# Designing a nanobody against an RNA 2',3'-cyclic phosphodiesterase

The target is a Pseudomonas RNA 2',3'-cyclic phosphodiesterase, possibly just one domain of it. Its site spans the N-terminus, a helical patch and neighbouring strands.

Target sequence: MNSPHLRLFFALPCPPQLAAQIATWRESLGIEGQPVMPADLHVTLAFLGQQPLDKLPLLERMAAGLQIARFHLQLDQLQQWHSGLLVLTPSQPPEALLHLQRELQRHLLAAGLPVDARPFRPHLTLLRRGHTSVVPAEPCFAWTAEEWGLLASEPRSVSSRYRLLQAWPLLRHSDS

Starting nanobody: EVQLVESGGGLVQAGGSLRLSCVASGITISNSFMAWYRQPPGNERDWVATIGRRRALYADSVKGRFTVSRDNAKNTLYLQMNSLEPEDTATYYCWDVLRDIWGQGTLVTVSS

Modelled complex:
């Protein structure tokens, strides 16, 4: 049986209407670089790399078992990273977001999957290969995260590169 | 008793279209990862497409010609095949990836 390897990652997708607002605001800055398509805007939780199709049952069980509260995410800082990325970051990352990523990382490690040992730095990438001085800006883009998902990368696409394969809900606060 | 049953195969001329169905019984497939595979005569099963609850991925050889969809009310997975070529001749199987359950397959023959 000939099965593919999929390039997979876990992420928070950006809601479509907010993604459009972010893209319009980004264009107003006049900064050169490779813009991320609005449909591809996201906050990465964990990168899995190339995975065989038969890993999907493990990933489903892992994700479905996480019970994480909904959270309000506010991207209020514009930063240029040394990697050439221009990113939005939260000055106050929600505790539930940090908990989601920590639990996800713990389960990935226990399953023998590679995990990034560096501290989690939540961010939404606006541009790649950016070449600018720091622009003073005070962004304020926010939403209530209601789901998170497993995405596949399609590197040959000239438009949107990411496909949301599966999503899991974040829990309402009614349990508190 | 859990079953996946494919149907809709047959003989079609090159350039034609077919829609395959995969009907599930004993399980609900709406929340699973589902896949289509095909086995050309004398060859191994080759991946065609995978679909989760949201979007699908396709093999390069079928991208733009084949579409996977799901009808939750009928507990059925579909494969719409357009612009068929003789190289698409195969037995087509559906697979519930999470439960590791295969259908019996349906034969598609594309003549030139």
């Amino acid at each position: 049986m000939n099965s593919p390897h999929l390039r997979l990652f876990f992420a928070l997708p950006c809601p479509p209407q907010l993604a459009a607002q972010i893209a319009t605001w980004r264009e107003s800055l006049g900064i050169e670089g490779q813009p991320v398509m609005p449909a591809d805007l996201h906050v990465t939780l964990a990168f899995l790399g190339q995975q065989p199709l038969d890993k999907l049952p493990l990933l489903e069980r892992m994700a479905a078992g996480l019970q994480i509260a909904r959270f309000h995410l506010q991207l209020d800082q514009l930063q240029q990273w040394h990697s050439g990325l221009l990113v939005l970051t939260p000055s106050q990352p929600p505790e539930a977001l940090l908990h989601l990523q920590r639990e996800l990382q713990r389960h990935l490690l226990a399953a023998g999957l590679p995990v990034d040992a560096r501290p989690f730095r939540p961010h939404l990438t606006l541009l790649r290969r950016g070449h600018t001085s720091v622009v003073p800006a005070e962004p304020c883009f926010a939403w209530t995260a209601e789901e998170w998902g497993l995405l596949a990368s399609e590197p040959r696409s000239v438009s949107s590169r990411y496909r949301l394969l599966q999503a899991w809900p974040l829990l309402r606060h009614s349990d508190s | 008793e859990v079953q996946l049953v494919e149907s809709g195969g047959g003989l079609v001329q090159a350039g034609g279209s077919l829609r395959l169905s995969c009907v599930a019984s004993g399980i609900t497939i709406s929340n699973s990862f589902m896949a289509w595979y095909r086995q050309p005569p004398g060859n191994e099963r080759d991946w065609v497409a995978t679909i989760g609850r949201r979007r699908a991925l396709y093999a390069d050889s079928v991208k733009g010609r084949f579409t996977v969809s799901r009808d939750n009310a009928k507990n059925t997975l579909y494969l719409q095949m357009n612009s068929l070529e003789p190289e698409d001749t195969a037995t087509y199987y559906c697979w519930d990836v999470l439960r590791d359950i295969w259908g019996q397959g349906t034969l598609v023959t594309v003549s030139s």

All structures and binding effects here are computed, and none is an experimental result. Numbering is sequential along each chain, following no antibody scheme. Each design is compared with the parent sequence, the best so far.

## L57F

What happens when binder L57, in CDR2, becomes phenylalanine? The design ranks far lower. Leucine nestles among target L6, A152, E154, R163 and L165, whereas the variant has no reliable pose. The rigid ring may fit this spot poorly.

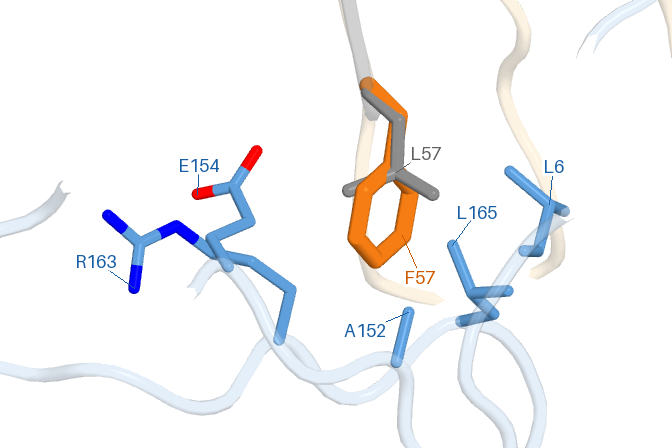
L57F overlaid on the parent pose near target L6, A152 and L165, with the old side chain gray, the new one orange and target residues blue. In every panel, a dashed line is a polar contact in that particular model; the text counts only contacts that most of the models share.

## R54N

How does asparagine fare at CDR2 position 54? It brings a large predicted loss. Arginine forms a salt bridge with target E147, lies against L164 and L165, and pairs its backbone with L165. The variant cannot be placed with confidence, perhaps because short, neutral asparagine lacks that reach and charge.

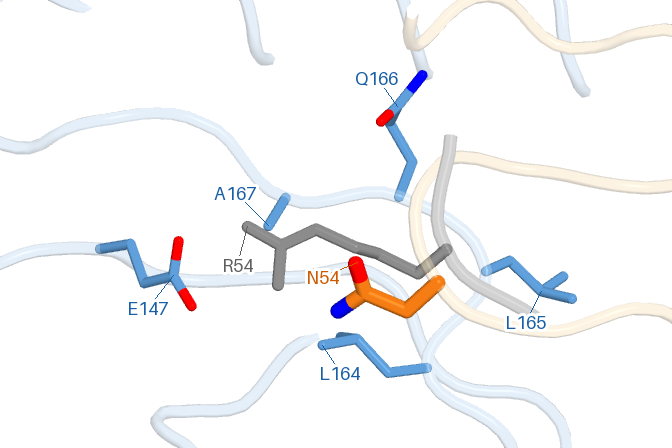
R54N beside target E147, L164 and L165.

## F33L

Can leucine replace F33 in CDR1? This design ranks far lower. Phenylalanine rests on target L56 and Q166, while leucine only grazes L53, L56 and L165. The pose shifts and, despite some new contacts, binder R54 loses its salt bridge and binder R53 its backbone hydrogen bonds.

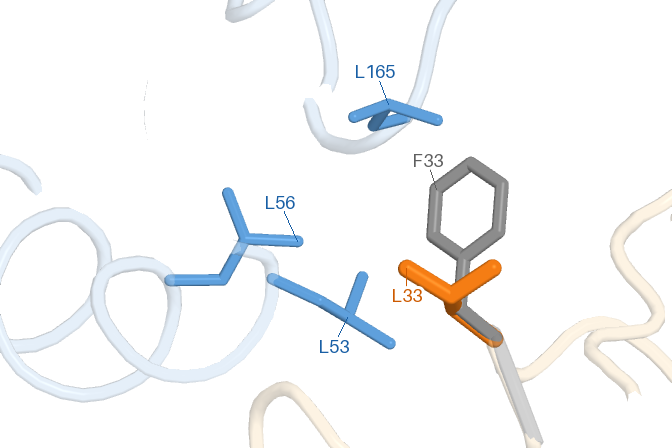
F33L near target L53, L56 and L165, with the old binder overlaid on the new pose.

## V97I

What does isoleucine do at CDR3 position 97? It gives a predicted gain, and V97I joins the parent sequence. Valine contacts target P57, and isoleucine reaches L56 too, its extra carbon probably covering more of this hydrophobic helix surface. Elsewhere, binder R55 now sits near the similarly charged target R163.

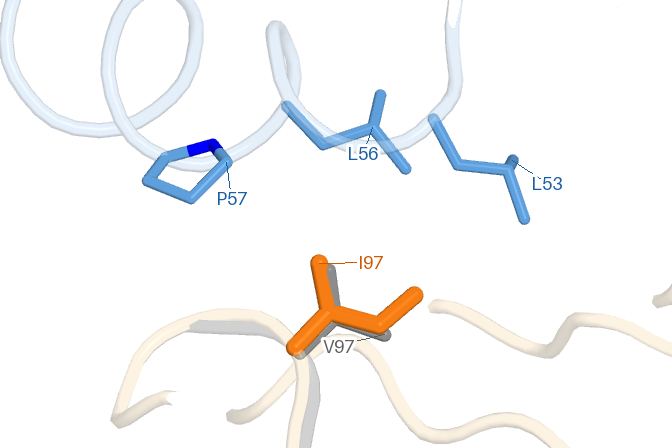
V97I beside target L53, L56 and P57.

## G52R

What follows when CDR2 G52 becomes arginine? The design ranks lower. Glycine just brushes target L165 and Q166, while arginine contacts L165 and hydrogen-bonds to the L164 backbone. The pose moves, however, and binder Y37 and T50 leave target L53, which may outweigh the additions.

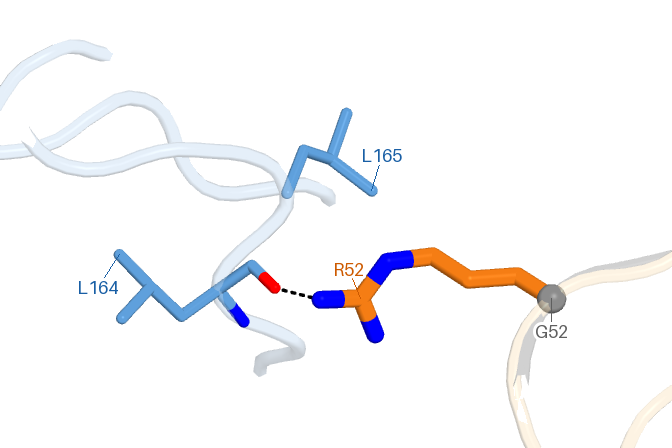
G52R near target L164 and L165, with the old binder overlaid on the new pose.

## G52A

And alanine at the same position? The predicted loss is large. Its methyl group meets target L165, but binder Y37 and T50 again lose target L53, and binder R53 loses a hydrogen bond to the target's A167 backbone. Glycine may allow a closer fit, though the contacts do not explain why alanine fares worse than arginine.

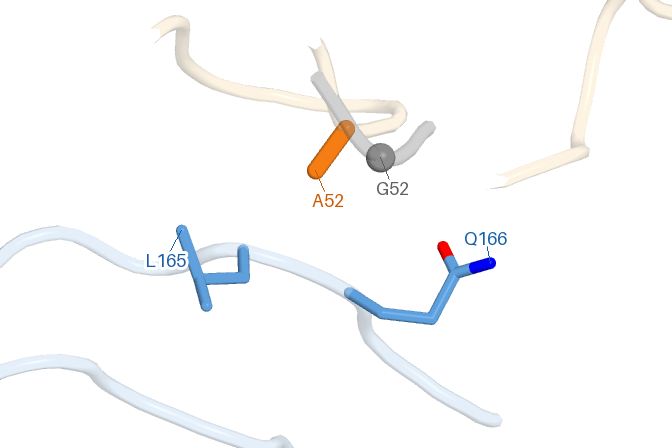
G52A beside target L165 and Q166.

## F33V

How does valine serve at binder position 33? It ranks far below the parent. The nanobody adopts a different pose, with valine against target E27 and S28 instead of L56 and Q166. So small a side chain probably cannot anchor the original arrangement.

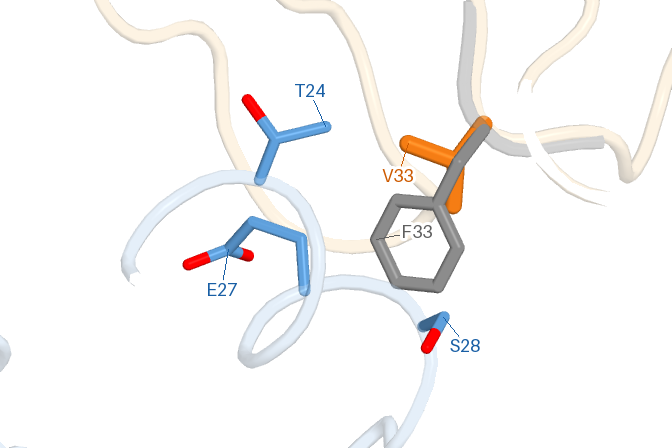
F33V near target T24, E27 and S28, with the old binder overlaid on the new pose.

## R55Y

What if CDR2 R55 becomes tyrosine? The result is a predicted loss. Tyrosine removes the positive charge beside target R163, while keeping contact with R163 and L164 and the backbone bond to L164. Binder F33 gains target L165, but binder R53 loses its hydrogen bond to Q166, suggesting that the ring disturbs the loop.

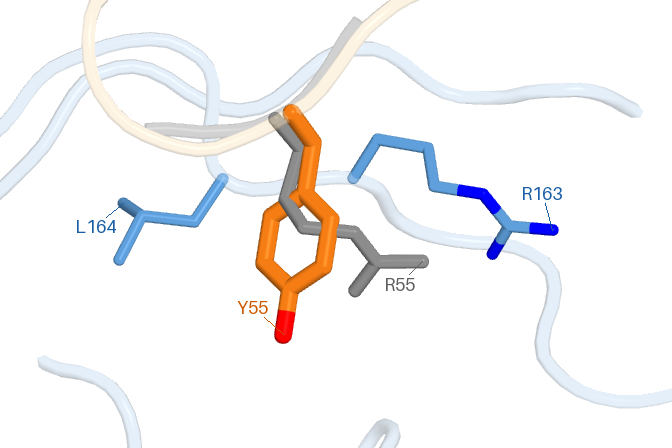
R55Y beside target R163 and L164.

## F33Y

Does a hydroxyl on binder F33 matter? Yes, the design ranks far lower. Where phenylalanine lies against target L56 and Q166, tyrosine yields no dependable pose. The polar group may be hard to accommodate among the target's leucines.

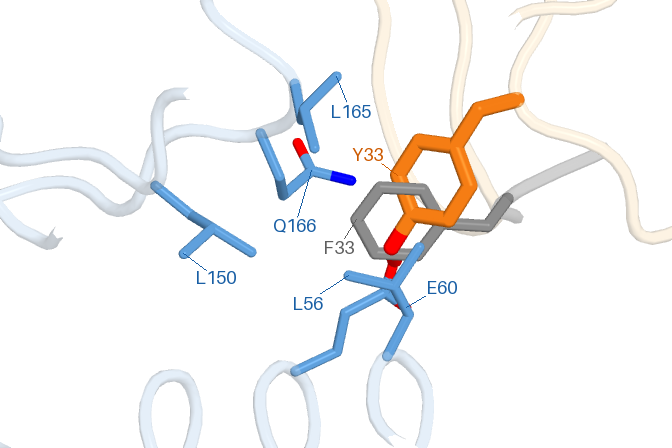
F33Y with target L56, E60, L150, L165 and Q166.

## L98V

What comes of shortening CDR3 L98 to valine? The design ranks lower. Leucine covers target P57 and E60, but valine hardly reaches P57, so length seems to matter here. Binder F33 picks up target E60, while binder R54 loses its packing against L165.

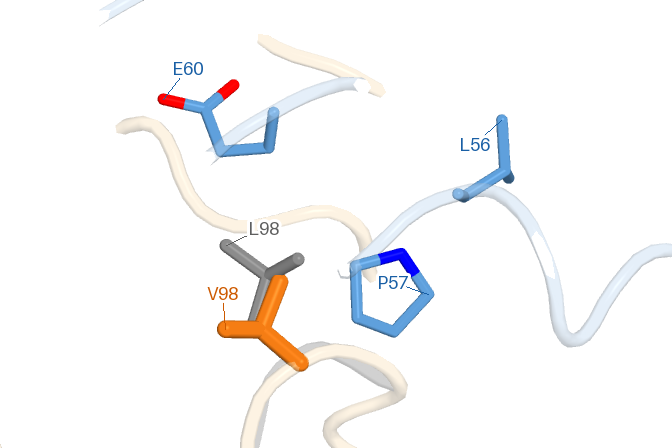
L98V beside target L56, P57 and E60.

## R55G

What does glycine do at binder position 55? It ranks higher, and R55G joins V97I in the parent sequence. The packing against target R163 and L164 goes, as does the like-charge pairing, but the backbone bond to L164 remains. Binder F33 gains target L165, and binder R54 gains A167.

Tyrosine also removes the charge yet ranks lower, so charge relief alone is an insufficient explanation. Glycine's small size or flexibility may help the loop settle against the strand.

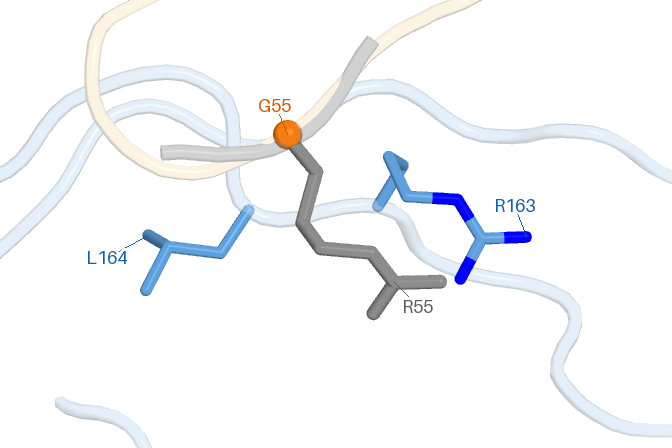
R55G beside target R163 and L164.

## F33L with I97 and G55

How does leucine at binder position 33 fare in this parent? It gives a predicted loss. Leucine keeps target L56 and L165 but drops Q166. Binder R53 gains a salt bridge to target E147, yet binder N31 and Y37 lose hydrogen bonds. The broader ring apparently supports the surrounding interface better.

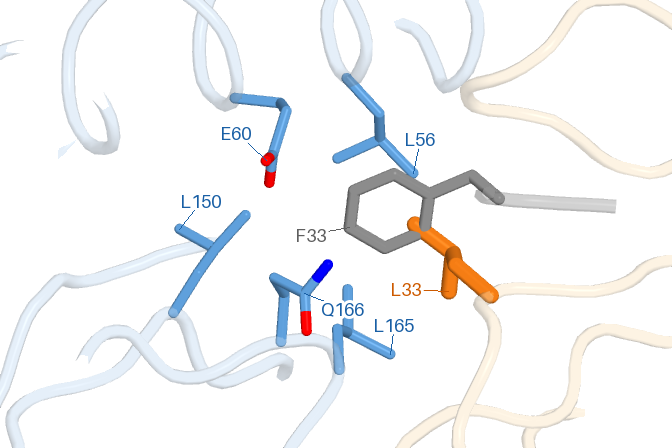
F33L with target L56, L165 and Q166.

## L57F with I97 and G55

What about phenylalanine at binder position 57 in this parent? The predicted loss is large. The ring touches target L6 and A152 but gives up leucine's contacts with E154, R163 and L165, again suggesting a mismatch in shape.

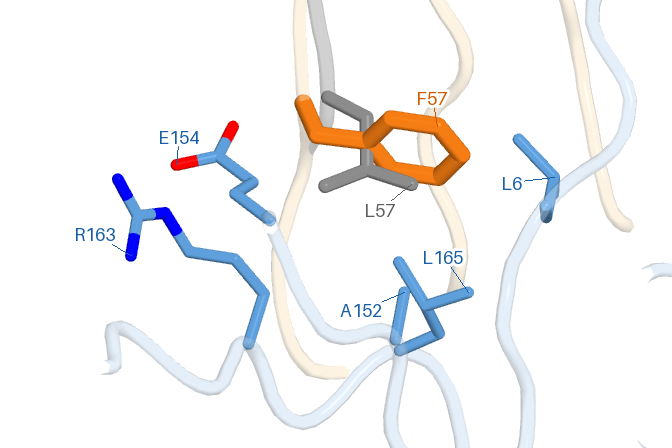
L57F with target L6, A152, E154, R163 and L165.

## L57R

Can arginine stand in for binder L57? It ranks far lower. Leucine's contacts give way to a glancing touch on target E154, and the pose shifts, separating binder N31 and F33 from target Q166. A charged group probably suits this partly hydrophobic spot poorly, despite the nearby glutamate.

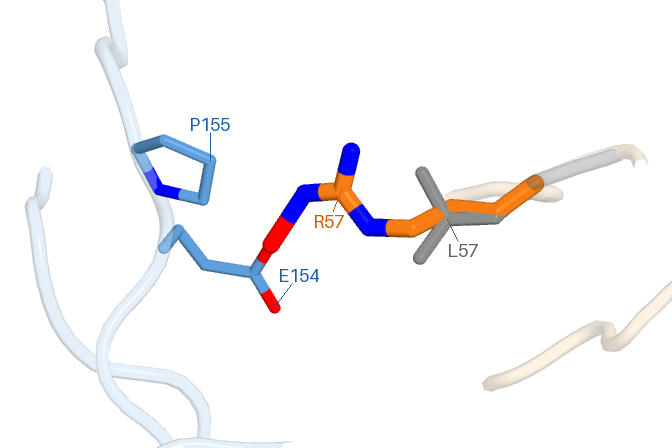
L57R near target E154 and P155, with the old binder overlaid on the new pose.

## Y58F

What does removing the hydroxyl from CDR2 Y58 do? The ranking is essentially unchanged, and the parent is retained. Tyrosine only skims target E154 and phenylalanine makes no consistent contact, so the hydroxyl appears to contribute little.

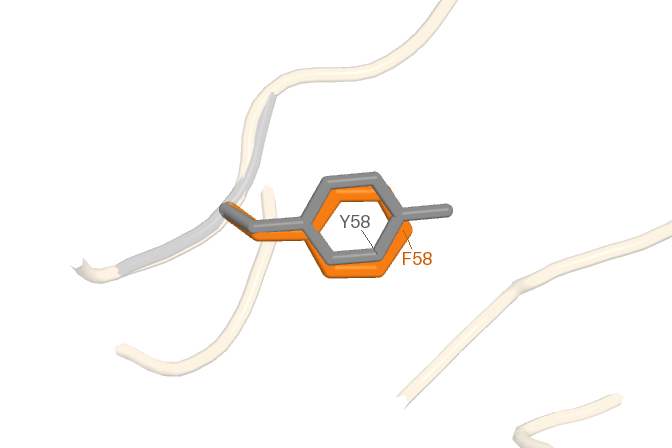
Y58F, with no target residue close enough to be drawn.

## The resulting design

The best design carries V97I and R55G. It ranks far higher than the start and has a confidently predicted interface.

Its sequence: EVQLVESGGGLVQAGGSLRLSCVASGITISNSFMAWYRQPPGNERDWVATIGRRGALYADSVKGRFTVSRDNAKNTLYLQMNSLEPEDTATYYCWDILRDIWGQGTLVTVSS

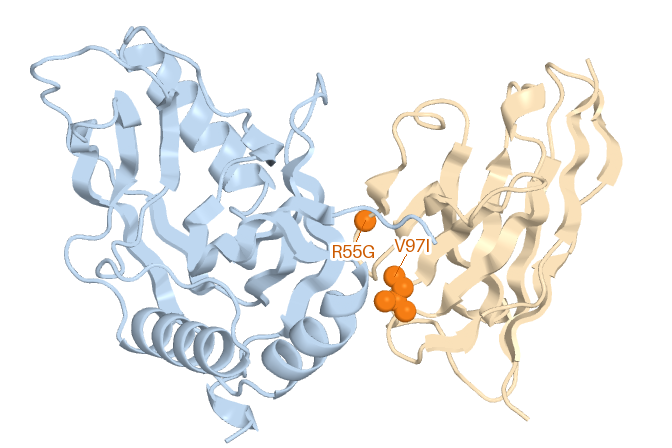
The whole complex, with the target pale blue, the binder pale orange and the changed side chains as orange spheres.

## What does this target want from a binder?

The predictions favor well-fitted hydrophobic side chains: binder F33 against target L56, L165 and Q166, binder L57 among target L6, A152 and L165, and binder I97 and L98 on the helix around target P57.

Along target L164 to A167, they favor CDR2 backbone hydrogen bonds, glycine at binder positions 52 and 55, and binder R54 reaching target E147. Framework residues, including Y37 and E44 to W47, hold the target's N-terminus, though no substitution tests them.

The predictions disfavor smaller or hydroxyl-bearing replacements for binder F33, aromatic or positive ones for L57, shortening R54 or L98, and bulk at 52 or 55. A new contact tends to pay off only when the surrounding interface stays in place.